The binder covers a largely hydrophobic stretch of beta strands and neighbouring loops on its target, a flavin reductase like domain-containing protein from Bacillota. The surface offers aromatic and aliphatic side chains, a glycine-rich strand with backbone available for pairing, and charged residues around the rim.

Target sequence: MPFYDLEKKWAVLTSGDKEKFNQMTVSWGGFGTIWNKPVVTVYVRHNRYTYEFIENNEYFTLSFFSDEYKKDLSILGSKSGKDINKLSLTNLNVEYNENFVTYKEAVLTIICKKLYGQDLNMDNMSEEIKEKYYSNDPVHKMYIGEVIDIIDRR

Starting minibinder, 65 residues: MSREPTPEDELFARTMRALADYFGLSLGTDDYDEVLEIIRRNPGNMWIFWDEDGKATLVANLEDQ

The predicted pose of the binder on its target:
């Protein structure tokens, strides 16, 4: 267990287009099958600026990076995009597509079309989970997106 | 009984392989065609989950259908 805190891998969730987009680091996720479609799951708290984007856009992307970009991802996870241009503080370079935004430095990007979203209902949570994650913070909304393509640069 | 892979089967296999490689998880084979066949025979039986600790878990129920 000696390097537990040093081995984190984060994905960057991005939603929006060339006119306006926002991104955040996300830690939790899954990839599998629902409705006979390849899907990912992501989780976004209601108080994140990115929440407004994923709510109002049909597509989102999930980008994975090598460990050399840990500092850049930390900036994206700790700074609000509402008041500052978080990307100007990083070494990441964006690529614009018609319905989504990606990053040149990502080793893997999963491009998703949003299929479903549901707030995690606190009435259905164990007491352990409520106390650990939601006693002072808003719930996450879970989104399920269909994987429509990937960009694999490895 | 195997059927022809669909574009969705191939996208799933590519995505599963890319994620497994990223997280250092074994799919039990390096042969892409074998991965694809496993997926086609076991739809809905393979998931990768990841969390804040950088850990990822492959969950698979690979039973004969």
């Amino acid at each position: 267990m000696p390097f537990y805190d040093l081995e984190k891998k984060w994905a960057v969730l991005t939603s929006g287009d060339k006119e306006k987009f926002n991104q955040m680091t996300v830690s939790w996720g899954g990839f599998g099958t629902i409705w006979n479609k390849p899907v990912v799951t992501v989780y976004v708290r209601h108080n994140r600026y990115t929440y407004e984007f994923i709510e109002n856009n049909e597509y989102f992307t999930l980008s994975f990076f090598s460990d050399e970009y840990k500092k850049d991802l930390s900036i994206l996870g700790s700074k609000s995009g509402k008041d500052i241009n978080k990307l100007s503080l990083t070494n990441l370079n964006v690529e614009y597509n018609e319905n989504f935004v990606t990053y040149k430095e990502a080793v893997l990007t999963i491009i998703c079309k949003k299929l479903y979203g549901q707030d995690l209902n606190m009435d259905n949570m164990s007491e352990e989970i409520k106390e650990k994650y939601y006693s002072n913070d808003p719930v996450h909304k879970m989104y399920i997106g269909e994987v429509i393509d990937i960009i694999d640069r490895r | 009984m195997s059927r022809e892979p669909t574009p969705e089967d191939e996208l799933f296999a590519r995505t599963m392989r890319a994620l497994a490689d990223y997280f250092g998880l074994s799919l039990g084979t390096d042969d892409y065609d074998e991965v694809l066949e496993i997926i086609r025979r076991n739809p809905g039986n393979m998931w990768i989950f990841w969390d804040e600790d950088g850990k990822a878990t492959l969950v698979a129920n690979l039973e004969d259908q």

The binder's first helix lies across target F31, F64, L108, I110 and I150, while its first strand pairs with the backbone of target G29 and F31. All structures and binding effects here are computed predictions, not experimental measurements. Each design is built on and compared with the best so far, called the reference.

## Design 1: G54W

When it comes to G54W, in the binder's second strand, predicted binding gets worse. Glycine only grazes target E7, K8 and K9. Tryptophan rests against target K9, W10, A11 and F64 and hydrogen-bonds to the K9 backbone, while binder D53 gains a salt bridge to target K8. These additions don't explain the decline, though the backbone may need glycine's flexibility. The starting design remains the reference.

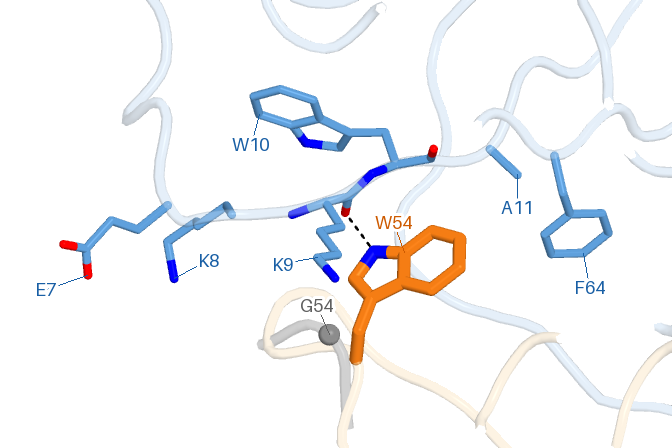
G54W, with the old side chain gray, the new one orange, and target E7, K8, K9, W10, A11 and F64 blue. Dashes in these pictures mark polar contacts in a single prediction; the text follows the consensus of the predictions, so the two can differ.

## Design 2: T15V and R40L

Next come T15V and R40L, and predicted affinity improves. In the first helix, valine keeps threonine's contacts with target F31 and I150 but loses I110. Binder R14 gains a hydrogen bond to the target's I150 backbone, and binder D21 a salt bridge to target R154. Position 40, in the second helix, has no lasting target contact either way. Trading a hydroxyl for a methyl plausibly suits the greasy surroundings of position 15, but neither substitution is tested alone. Both enter the new reference.

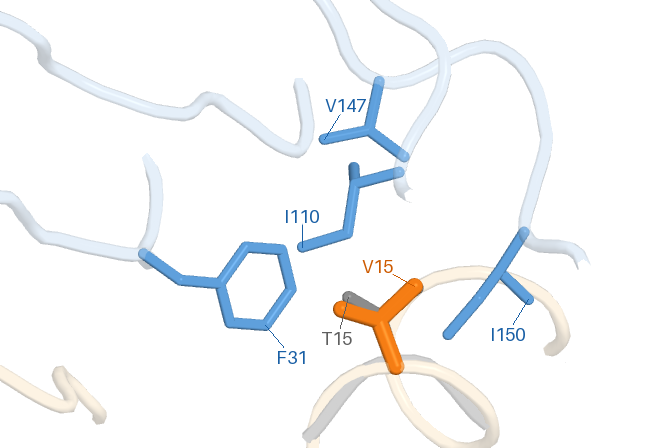
T15V beside target F31, I110, V147 and I150.

## Design 3: F12L and W47F

The F12L and W47F variant is expected to bind far more weakly than the reference. Binder F12 normally reaches from the first helix to target F31, G32 and P38, and W47, on the first strand, spans target G30 through I34, V39 and T41. The variant cannot be placed reliably. Both side chains shrink, so lost hydrophobic coverage is a likely cause, with each one's share unknown. Neither is kept.

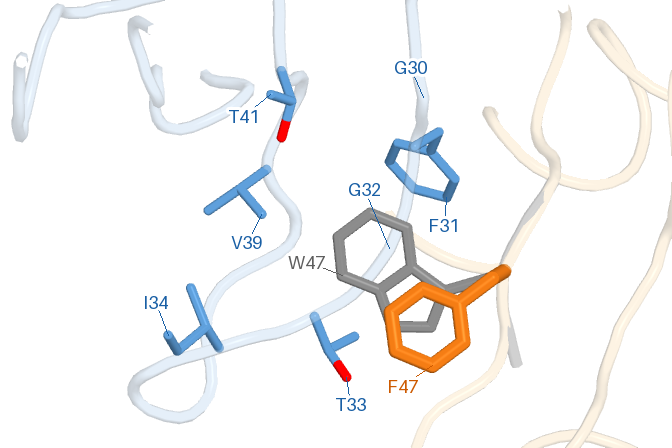
W47F among target G30 through I34, V39 and T41.

## Design 4: D21Y and F49M

With D21Y and F49M, modelled binding gets worse. Tyrosine on the first helix still touches target R154 but lacks the charge for aspartate's salt bridge. Position 49, on the first strand, only skims target G29 and G30 before and after. Binder W47 also loses target I34, V39 and T41. Either loss could matter, and the pair is dropped.

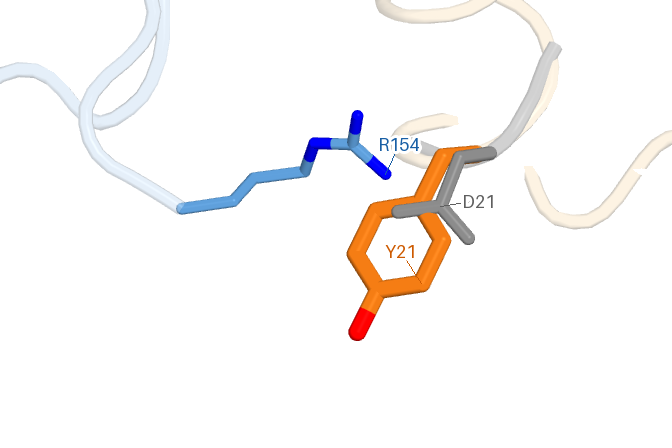
D21Y next to target R154.

## Design 5: L19Y

L19Y goes in, and predicted affinity falls sharply. This first-helix leucine nestles against target F31, F64 and I110, and tyrosine leaves no dependable bound structure to inspect. Its rigid ring and polar tip may be too much for that hydrophobic space. Leucine stays.

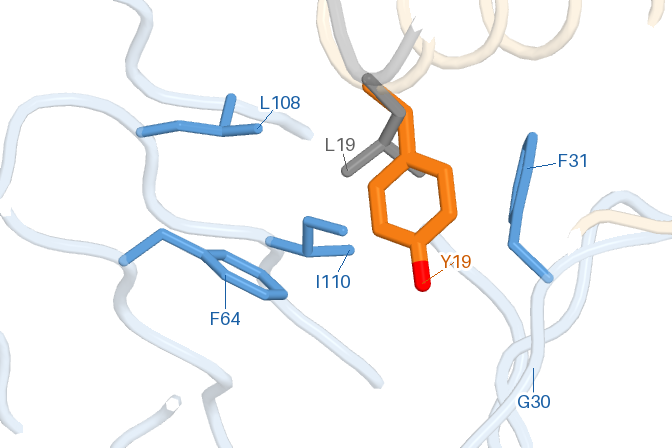
L19Y with target G30, F31, F64, L108 and I110.

## Design 6: D21E and F49T

The D21E and F49T variant is predicted to bind more weakly than the reference. Glutamate preserves the salt bridge to target R154, and threonine, like phenylalanine, hardly meets target G29 and G30. Binder D53 gains a salt bridge to target K8, but binder W47 loses target G30, I34 and V39. W47 also loses contacts in design 4, so F49 may help position it, although position 21 changes both times. The reference stands.

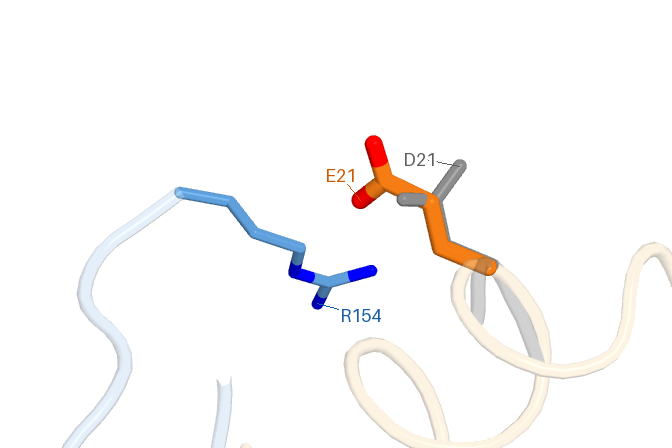
D21E alongside target R154.

## Design 7: A18L

As for A18L, predicted binding stays about where it was. Alanine on the first helix touches target L108, and leucine extends to I150 and D152 as well. Meanwhile, binder D21 stops packing against target R154, so gain and loss may cancel. Alanine is retained.

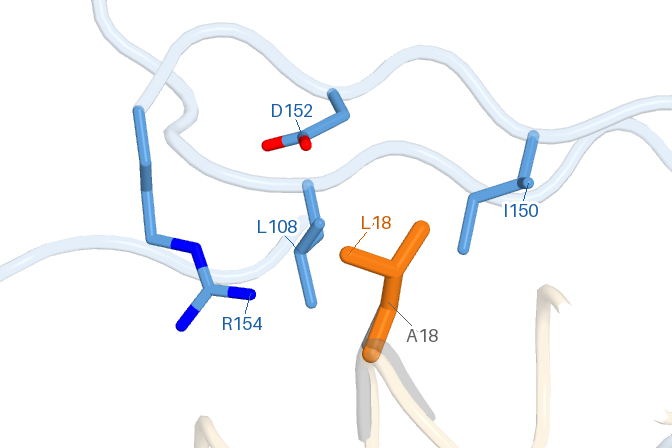
A18L near target L108, I150, D152 and R154.

## Design 8: W50R

Next is W50R, and computed affinity is far worse. On the first strand, tryptophan covers target W28 through F31, L62 and F64, and its backbone hydrogen-bonds to that of G29. The variant's placement is uncertain. Arginine probably fits poorly because it brings a charge to a nonpolar patch and cannot replace the broad ring. W50 stays.

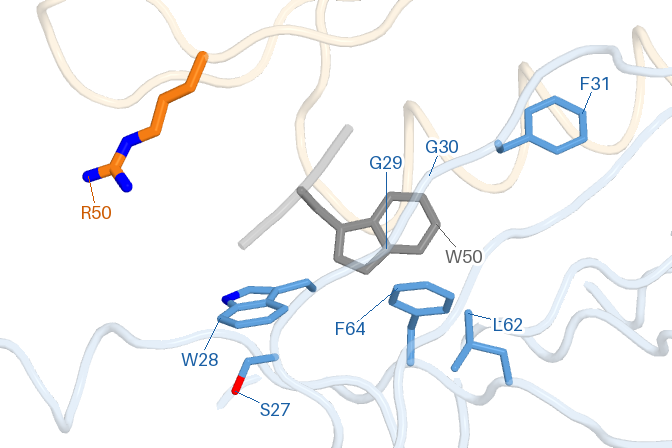
W50R laid onto the earlier design's pose, with target S27 through F31, L62 and F64.

## Design 9: L19S and D51S

The L19S and D51S variant is expected to bind about as well as the reference. Serine 19 keeps target F31 but gives up F64 and I110. On the first strand, position 51 still just brushes target K9, S27 and W28. Helix contacts rearrange: binder F12 and M16 lose target F31 as binder F23 gains it, F12 picks up target T33, and binder V15 swaps target I150 for V147. This may compensate for the smaller side chain. Neither substitution is adopted.

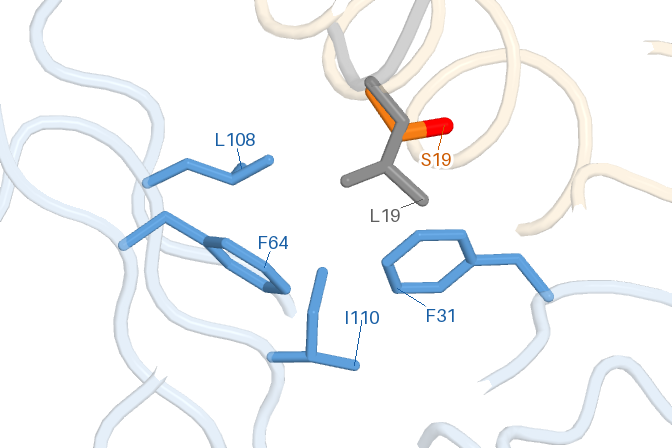
L19S facing target F31, F64, L108 and I110.

## Design 10: R17M

When it comes to R17M, predicted binding gets better. Arginine at this first-helix position has no stable target partner, and methionine only grazes target R154. Binder R14 actually loses its salt bridge to target D149 and its contacts with I150, so the contacts don't account for the gain. Removing a positive charge in the vicinity of target R154 may ease repulsion. R17M joins the reference.

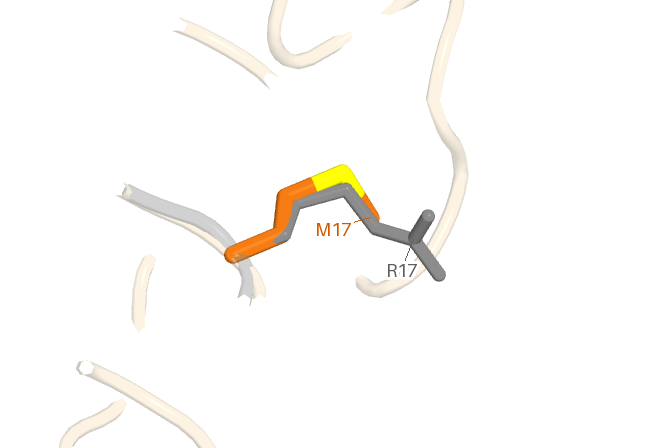
R17M, with no target residue close enough to be drawn.

## Design 11: D51N

D51N goes in, and modelled affinity is essentially maintained. Asparagine, like aspartate, makes only glancing contact with target K9, S27 and W28, suggesting that the negative charge contributes little here. The reference keeps D51.

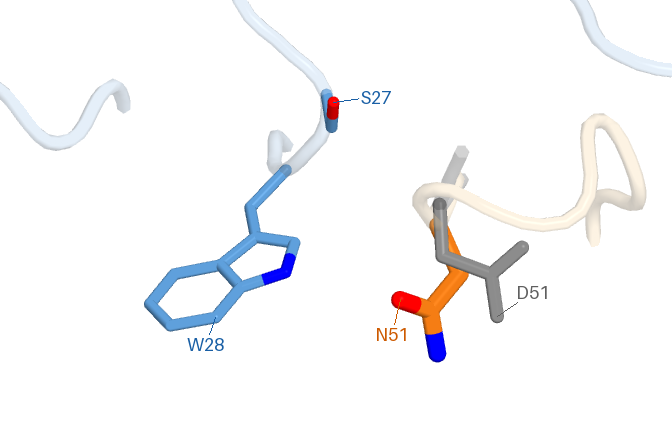
D51N beside target S27 and W28.

## Design 12: I48Q

The I48Q variant is predicted to bind much more weakly than the reference. Binder I48, in the first strand, shares a backbone hydrogen bond with target F31. Glutamine could in principle do the same, yet no reliable complex emerges. Isoleucine's branched, hydrophobic side chain may hold the strand in shape for pairing, and it stays.

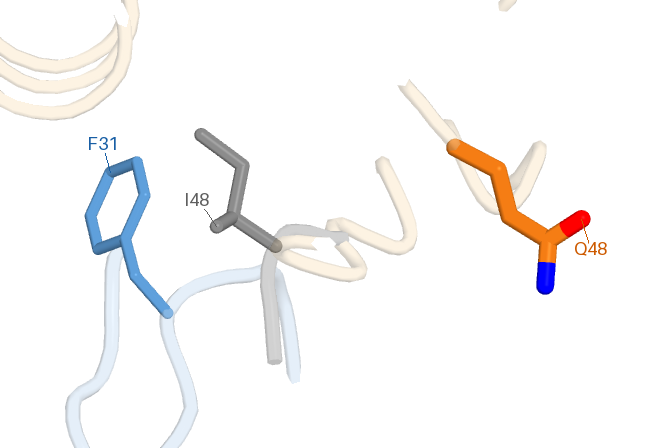
I48Q laid onto the earlier design's pose, next to target F31.

## Design 13: L11Y

With L11Y, computed binding gets worse. Leucine on the first helix lies along target V147, I148 and D149. Tyrosine trades V147 for I150 and hydrogen-bonds to the I148 backbone, while target L108 loses binder Y22 and gains binder L19. The new bond apparently doesn't repay the altered packing, and leucine is kept.

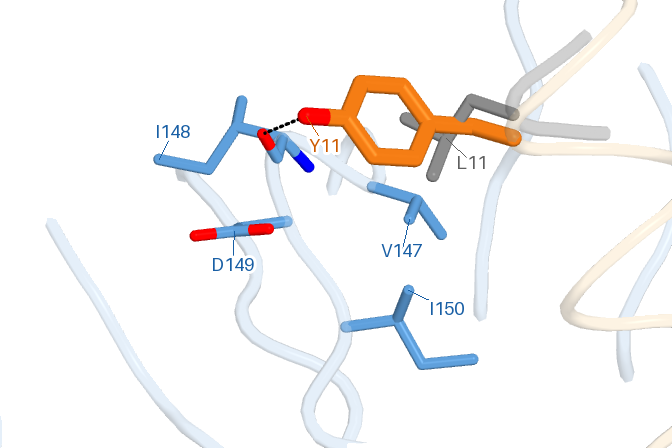
L11Y along target V147, I148, D149 and I150.

## Design 14: F12M

Next comes F12M, and predicted affinity worsens. Methionine meets the same target residues as phenylalanine, F31, G32 and P38, so the partners alone offer no explanation. A flat, rigid ring may fit them more closely than a flexible chain. F12 remains.

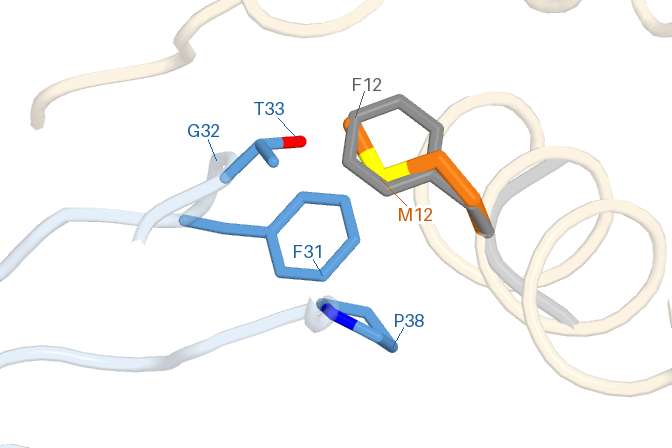
F12M against target F31, G32, T33 and P38.

## Design 15: A18E and W47V

The A18E and W47V variant is expected to show far weaker binding than the reference. Glutamate keeps target L108, adds I150 and forms a salt bridge with R154, but also presses against the like-charged D152. Valine retains only target G32 from tryptophan's wide footprint, and some helix contacts shift. Lost coverage seems the likelier cause, though charge repulsion may contribute and the two aren't separated. Both are discarded.

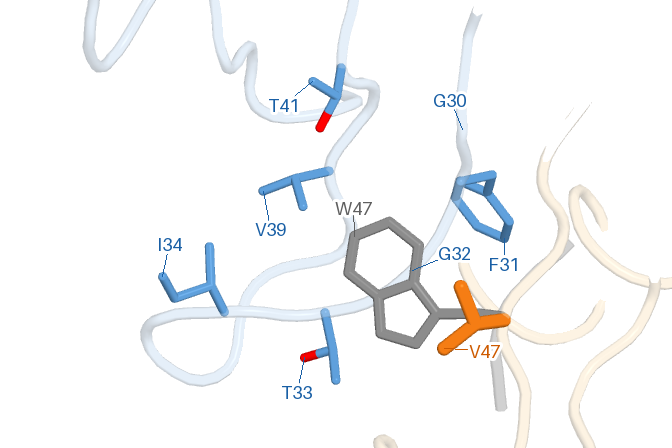
W47V with target G30 through I34, V39 and T41.

## Design 16: L19M

As for L19M, predicted binding stays roughly level. Methionine holds target F31 and F64 but loses I110. Taken with serine and tyrosine, this suggests that position 19 accepts small or flexible side chains more readily than a bulky ring. The reference is unchanged.

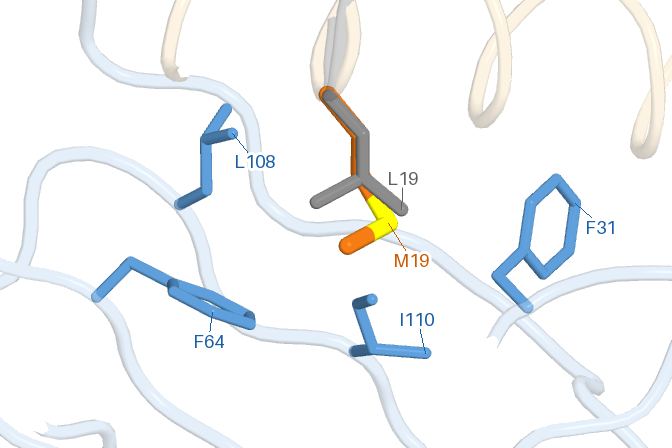
L19M near target F31, F64, L108 and I110.

## What this target wants

The best design overall is design 10, carrying T15V, R17M and R40L, and it is predicted to bind far better than the start, with a confidently modelled interface.

Final sequence: MSREPTPEDELFARVMMALADYFGLSLGTDDYDEVLEIILRNPGNMWIFWDEDGKATLVANLEDQ

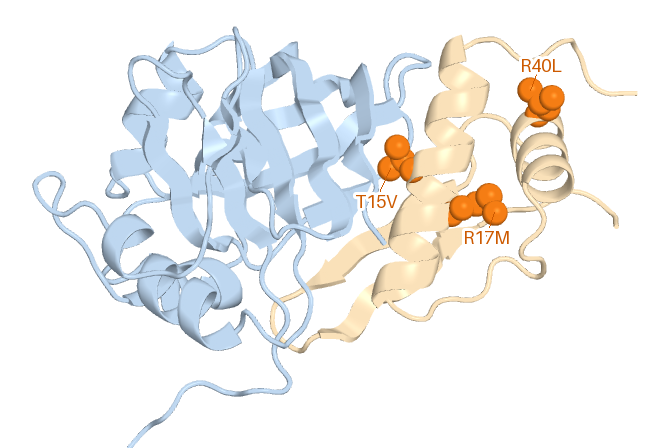
The whole final complex, with the target pale blue, the binder pale orange and side chains that differ from the start as orange spheres.

The predictions favor a binder strand that pairs with target G29 and F31 and spreads two tryptophans, W47 and W50, over the surrounding surface. Every design replacing either fares far worse, although W47 is never changed alone. Between them, isoleucine is preferred to glutamine at 48, and F49 may provide support.

On the binder's first helix, they favor leucine at 11, an aromatic ring at 12, neutral methionine over arginine at 17, and probably valine at 15, which arrives together with L40. An acid at 21 can pair with target R154. Binder Y22 and F23 cover target F64, but neither is varied.

Binder positions 18, 19 and 51 allow some variety without a predicted gain. The changes to avoid, by these predictions, are tyrosine at 11 or 19, tryptophan in place of G54, and smaller or charged replacements for the two strand tryptophans.